# Side-chain swaps in a minibinder against glycine cleavage system H protein

The target was the bacterial glycine cleavage system H protein.

Target sequence: MKKFSKEHQWIEVAGDKGRMGITKYAAEQLGDIVYLELPSVGEQTTAGEPMALVESVKSTSDIYAPVSGEVLEVNEALGDAPELLNGNPEGDAWIAKLKLDHPGELDDLMTEEEYLAFVKEAN

Starting binder sequence: SSPRHQRRQQRMLRPAVRELIRIVQKILASAEAGNQGKVRAFTAELNRKAAEGAGKLDAKHRKKLLGVKAPFDKVLERRIKALQ

All structures and outcomes were computed rather than measured, with each effect judged by comparing predicted interfaces.

1. The first swap, p.Val75Ala, shortened a side chain in the binder's third helix that rested against target Asp32. Set against the starting design, the variant's predicted affinity came out far behind. No reliable bound arrangement emerged, suggesting that the bulk of valine helped seat this helix on the target loop. The starting design remained the current lead.

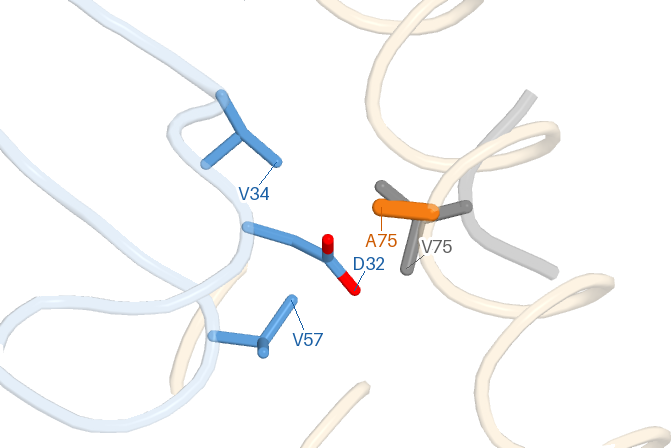
The p.Val75Ala swap, with the old side chain in gray, the new one in orange, and target Asp32, Val34 and Val57 in blue. These views use one predicted model apiece and draw its polar contacts as dashes; some don't hold up in repeat predictions, and the text doesn't count them.

2. The p.Arg18Lys/p.Pro71Ser variant replaced a first-helix arginine, salt-bridged to target Glu55, and a third-helix proline that touched target Val34 and Pro82. Its modelled binding was found to be far inferior to that of the current lead. The binder could not be placed with confidence. Lysine's shorter reach or serine's polarity could have been responsible, but the two were not tested apart.

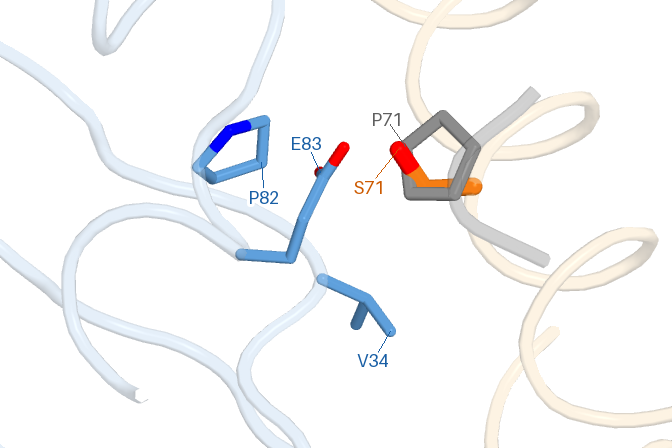
The p.Pro71Ser swap beside target Val34, Pro82 and Glu83.

3. The p.Val24Ala swap trimmed a first-helix residue that only grazed target Val57. Predicted binding was logged as worse than that of the current lead. Alanine made no steady contact, while binder Ile21 lost its packing against target Val57 and binder Phe72 lost target Val34. The valine may therefore have mattered by supporting its neighbours.

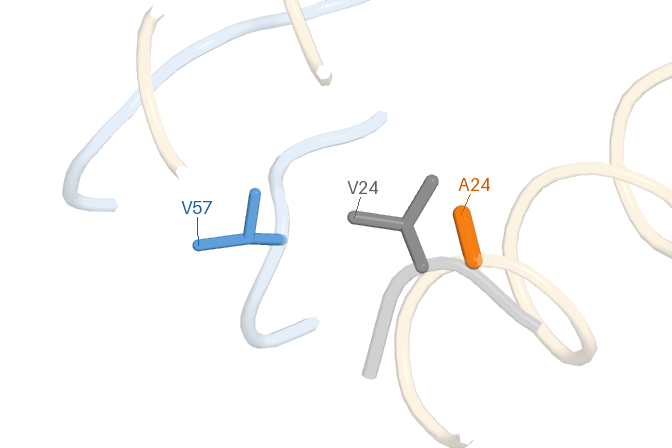
The p.Val24Ala swap beside target Val57.

4. In p.Arg14Ala/p.Val17Phe, both swaps fell in the first helix. Binder Arg14 had paired with target Glu37 and lain against target Leu53, and binder Val17 had touched target Tyr35. With both in place, the binder was expected to bind much worse than the current lead. The prediction gave no dependable complex, perhaps because the salt bridge was gone, the new ring caused crowding, or both.

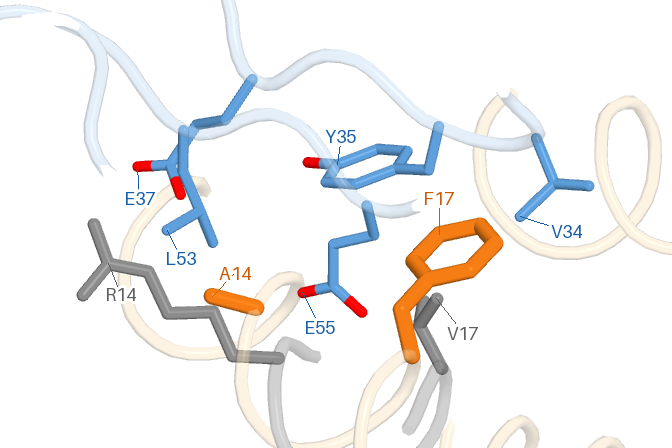
The p.Arg14Ala/p.Val17Phe swaps with target Val34, Tyr35, Glu37, Leu53 and Glu55.

5. The p.Arg14Val/p.Val68Ala variant removed the same arginine from target Glu37 and Leu53 and shortened a third-helix valine that brushed target Tyr35. According to the prediction, it bound far worse than the current lead. Its position on the target was uncertain. Loss of the arginine was a plausible cause shared with round 4, although each round included a second swap.

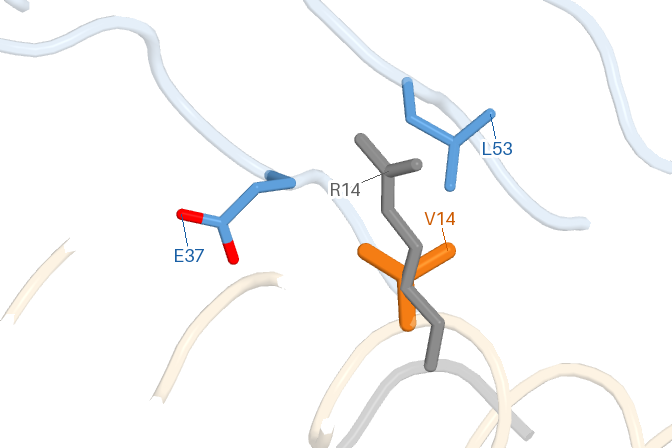
The p.Arg14Val swap beside target Glu37 and Leu53.

6. The p.Leu13Ile/p.Arg79Lys swaps altered a first-helix leucine in light contact with target Tyr35 and a third-helix arginine paired with target Asp32. Checked computationally, the variant looked like a downgrade from the current lead. Binder Ile13 skimmed target Tyr35 and Glu37, and binder Lys79 kept the salt bridge, so the contacts did not explain the decline.

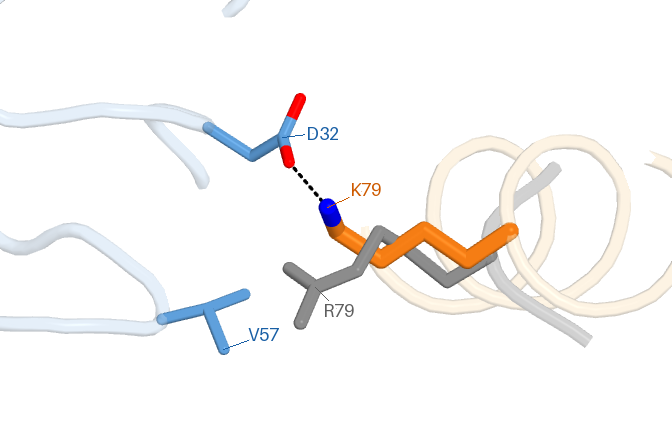
The p.Arg79Lys swap beside target Asp32 and Val57.

7. The p.Val24Phe/p.Phe72Ile variant enlarged the valine that grazed target Val57 and removed a third-helix ring lying on target Val34. Its predicted affinity came out behind that of the current lead. Binder Phe24 now packed against target Val57, but binder Ile72 scarcely reached target Val34. The lost packing may have outweighed the gain, or the new ring may have fitted poorly.

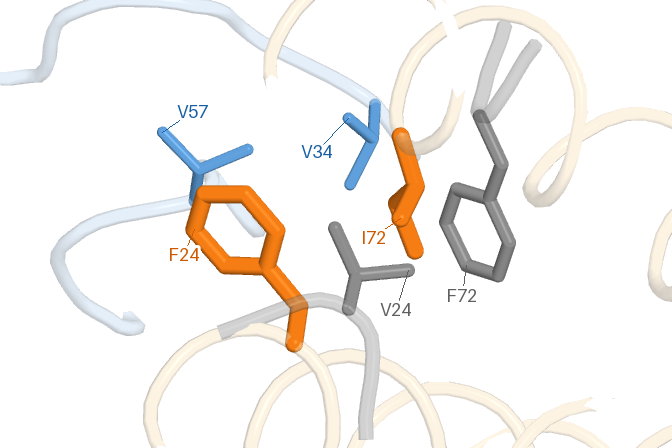
The p.Val24Phe/p.Phe72Ile swaps with target Val34 and Val57.

8. In p.Arg18Met/p.Val75Arg, the binder lost the charge paired with target Glu55 and gained one where valine had rested on target Asp32. Modelled binding was found to be far inferior to that of the current lead. No trustworthy docking emerged. Methionine could not form the salt bridge, and arginine, despite complementing aspartate in charge, may have been too large for the valine's place.

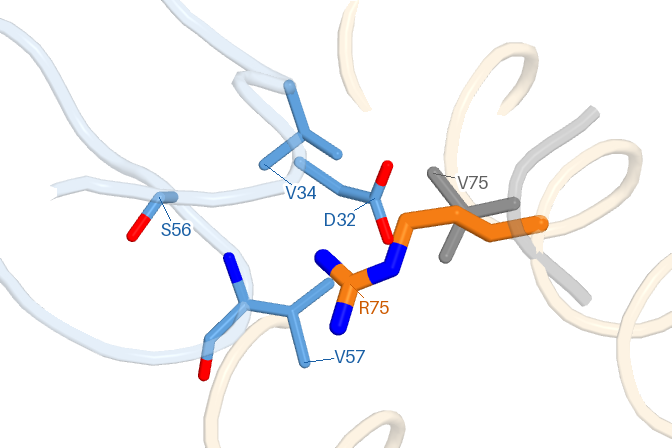
The p.Val75Arg swap, laid onto the earlier design's pose, with target Asp32, Val34, Ser56 and Val57.

9. The p.Arg14Pro/p.Arg18Gly swaps replaced the first-helix arginines that paired with target Glu37 and Glu55. Against the current lead, predicted binding registered as far worse. The binder found no convincing place on the target. Besides removing both charges, the swaps may have disturbed the helix, since proline lacks a backbone hydrogen-bond donor and glycine adds flexibility.

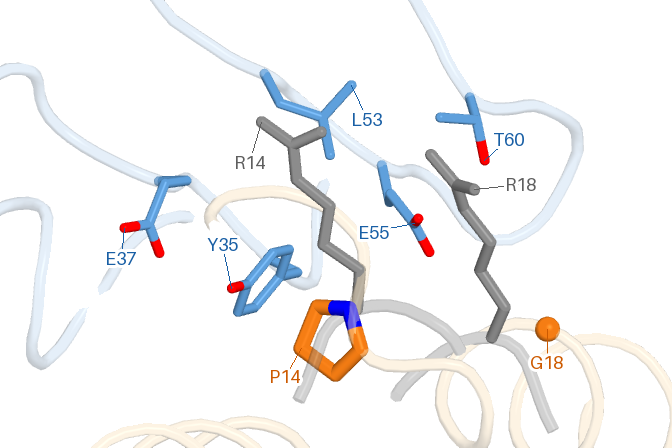
The p.Arg14Pro/p.Arg18Gly swaps with target Tyr35, Glu37, Leu53, Glu55 and Thr60.

10. The p.Pro15Lys/p.Pro71Leu variant replaced a first-helix proline with no steady target contact and the third-helix proline on target Val34 and Pro82. With these in place, the binder was expected to bind far better than the current lead, and both were carried forward. Binder Lys15 made no steady contact, while Leu71 kept the proline's partners and added target Glu83. Binder Phe72 gained target Val57, although binder Ile21 lost target Val34 and binder Lys74 lost its salt bridge to target Glu83. Broader packing and more regular helices could both have contributed.

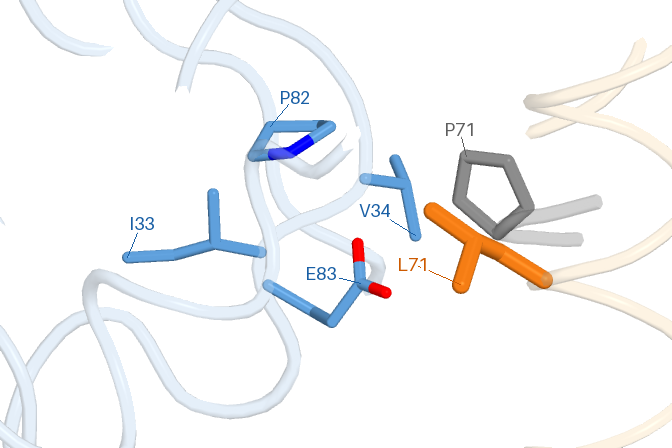
The p.Pro71Leu swap beside target Ile33, Val34, Pro82 and Glu83.

11. The p.Leu71Arg/p.Phe72Met swaps changed the leucine on target Val34, Pro82 and Glu83 and the phenylalanine on target Val34 and Val57. According to the prediction, the variant bound better than the current lead, which it replaced. Binder Arg71 kept the leucine's contacts, hydrogen-bonded to the backbone of target Val34 and Asp80, and formed a salt bridge with target Glu83. Binder Met72 and Ile21 lay against target Val34, binder Val75 gained target Val57, and binder Gln10 lost its packing against target Glu37. This round alone could not divide the credit between the swaps.

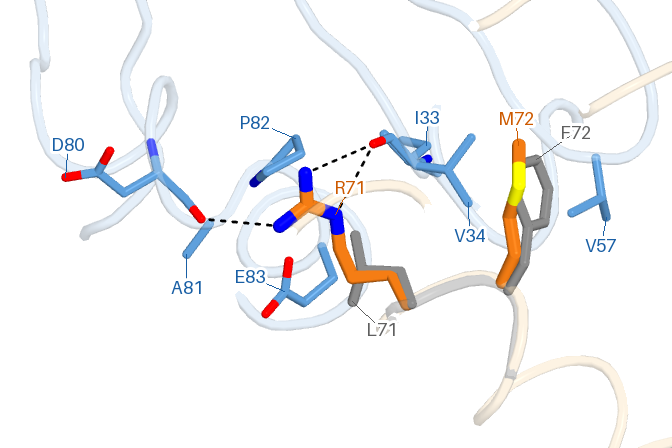
The p.Leu71Arg/p.Phe72Met swaps with target Ile33, Val34, Val57, Asp80, Ala81, Pro82 and Glu83.

12. The p.Val17Leu swap lengthened the first-helix side chain resting on target Tyr35. Checked in silico against the current lead, it looked like a wash and was not kept. Leucine retained that contact, suggesting room for a slightly larger aliphatic residue. Binder Ile21 lost target Val34 and binder Arg71 lost target Glu83, with no evident net cost.

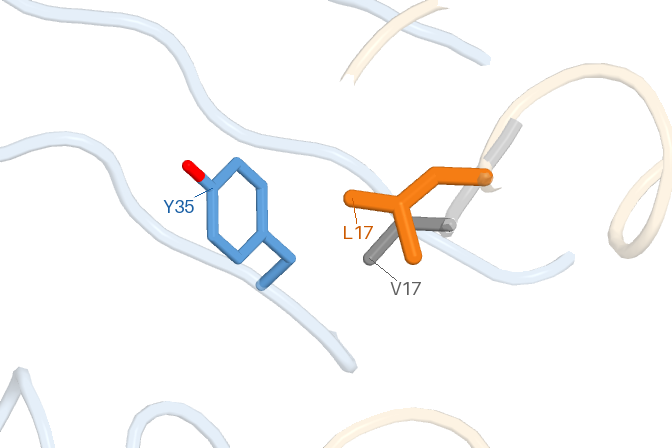
The p.Val17Leu swap beside target Tyr35.

13. The p.Gln10Arg swap replaced a first-helix glutamine hydrogen-bonded to target Tyr35 and Glu37. Predicted affinity came out about even with the current lead, which was retained. The arginine lay against target Glu37 without those hydrogen bonds or a salt bridge. General attraction to the acidic surface may have offset the lost bonds.

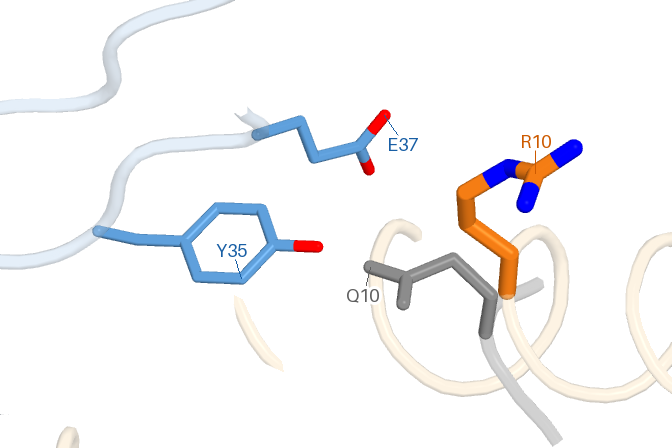
The p.Gln10Arg swap beside target Tyr35 and Glu37.

14. The p.Val17Tyr/p.Val75Asn variant changed two binder valines, the first touching target Tyr35 and the second target Asp32 and Val57. Its computed binding was found to be far inferior to that of the current lead. No bound geometry could be assigned reliably. A ring at position 17 may have been too bulky, as suspected in round 4, or asparagine too polar to replace the valine's packing.

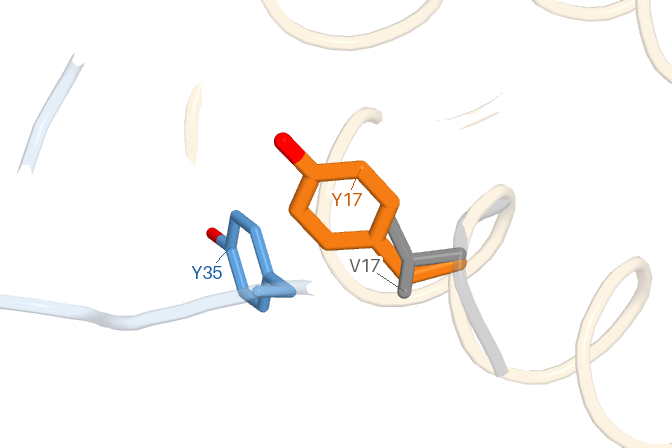
The p.Val17Tyr swap, laid onto the earlier design's pose, with target Tyr35.

15. The p.Arg71Leu swap removed the arginine that bonded to the backbone of target Val34 and Asp80, touched Pro82 and paired with Glu83. Predicted binding was logged as better, and the variant became the current lead. Leucine packed against target Val34 and Glu83. Binder Gln10 regained its packing against target Glu37, while binder Ile21 lost target Glu55 and binder Val75 lost target Val57. Arginine's polar bonds may not have repaid the cost of shedding water and fixing a long side chain. The new lead differed from the round 10 design only by p.Phe72Met, which pointed to methionine as the source of the gain in round 11.

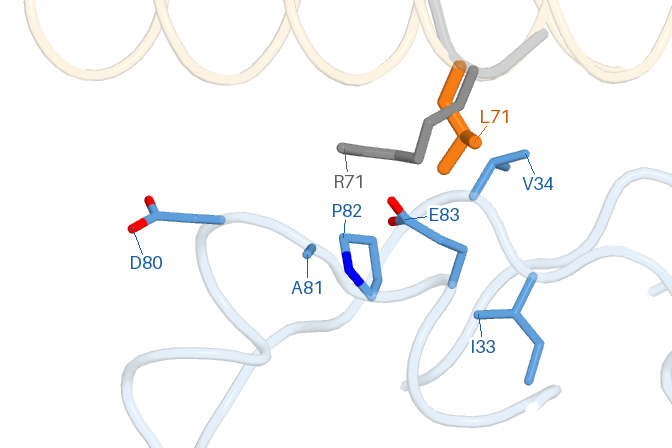
The p.Arg71Leu swap with target Ile33, Val34, Asp80, Ala81, Pro82 and Glu83.

16. The p.Leu71Phe/p.Arg78Val swaps replaced the leucine on target Val34 and Glu83 and a third-helix arginine salt-bridged to target Asp32. With both in place, the binder was expected to bind far worse than the current lead. Binder Phe71 kept the leucine's partners, but Val78 made no steady contact, and binder Val68 lost its packing against target Tyr35. The missing salt bridge was a likely cause, though a poor fit of the ring could not be excluded.

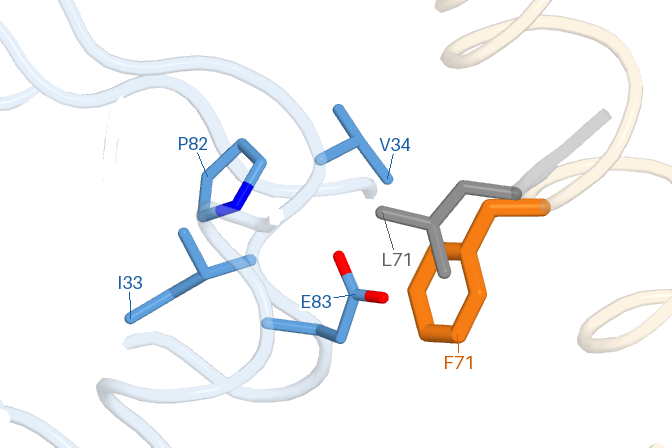
The p.Leu71Phe swap beside target Ile33, Val34, Pro82 and Glu83.

17. The p.Leu71Pro swap restored the starting residue where leucine had touched target Val34 and Glu83. According to the prediction, the variant bound far worse than the current lead. Proline reached only target Val34. This single swap supported a substantial role for leucine in round 10, probably through its longer reach and better fit to a helix.

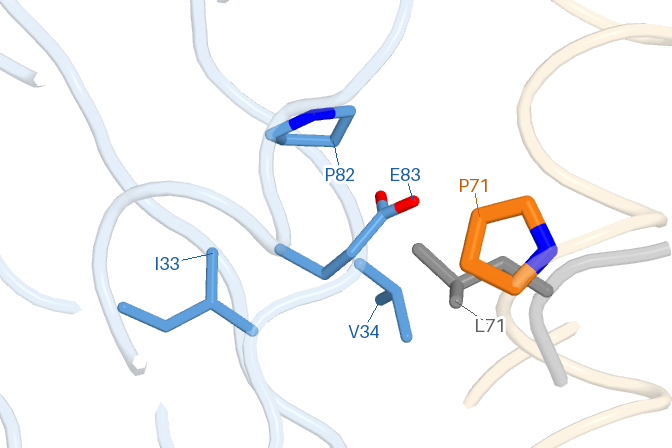
The p.Leu71Pro swap beside target Ile33, Val34, Pro82 and Glu83.

The best design overall came from round 15 and carried p.Pro15Lys/p.Pro71Leu/p.Phe72Met. Its interface was modelled with confidence, and it was predicted to bind far better than the starting design.

Final binder sequence: SSPRHQRRQQRMLRKAVRELIRIVQKILASAEAGNQGKVRAFTAELNRKAAEGAGKLDAKHRKKLLGVKALMDKVLERRIKALQ

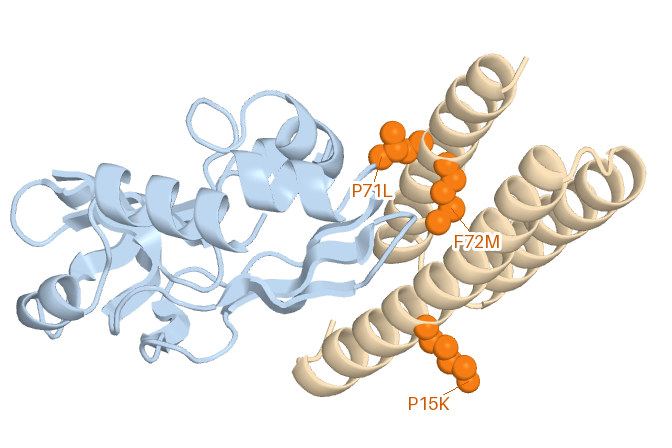
The final complex, with the target in pale blue, the binder in pale orange, and the side chains of p.Pro15Lys/p.Pro71Leu/p.Phe72Met as orange spheres.

The predictions favored a binder whose first and third helices covered target Val34, Tyr35 and Val57 with medium-sized nonpolar side chains. Binder Ile21, Leu71 and Met72 met target Val34; binder Leu13, Val17 and Val68 met target Tyr35; and binder Ile21 and Val24 met target Val57. The clearest preferences were leucine over arginine or proline at position 71, methionine over phenylalanine at 72, and valine over alanine at 24 and 75. The contribution of binder Lys15 was never isolated.

Around this patch, the predictions favored keeping arginines opposite the target's acidic residues: binder Arg14 with target Glu37, Arg18 with target Glu55, and Arg78 and Arg79 with target Asp32. Binder Gln10 and Gln25 added hydrogen bonds, although arginine was tolerated at position 10, as was leucine at 17. On the less certain evidence of paired swaps, the predictions argued against replacing those four arginines, putting an aromatic ring at 17, or placing a polar or charged side chain at 75.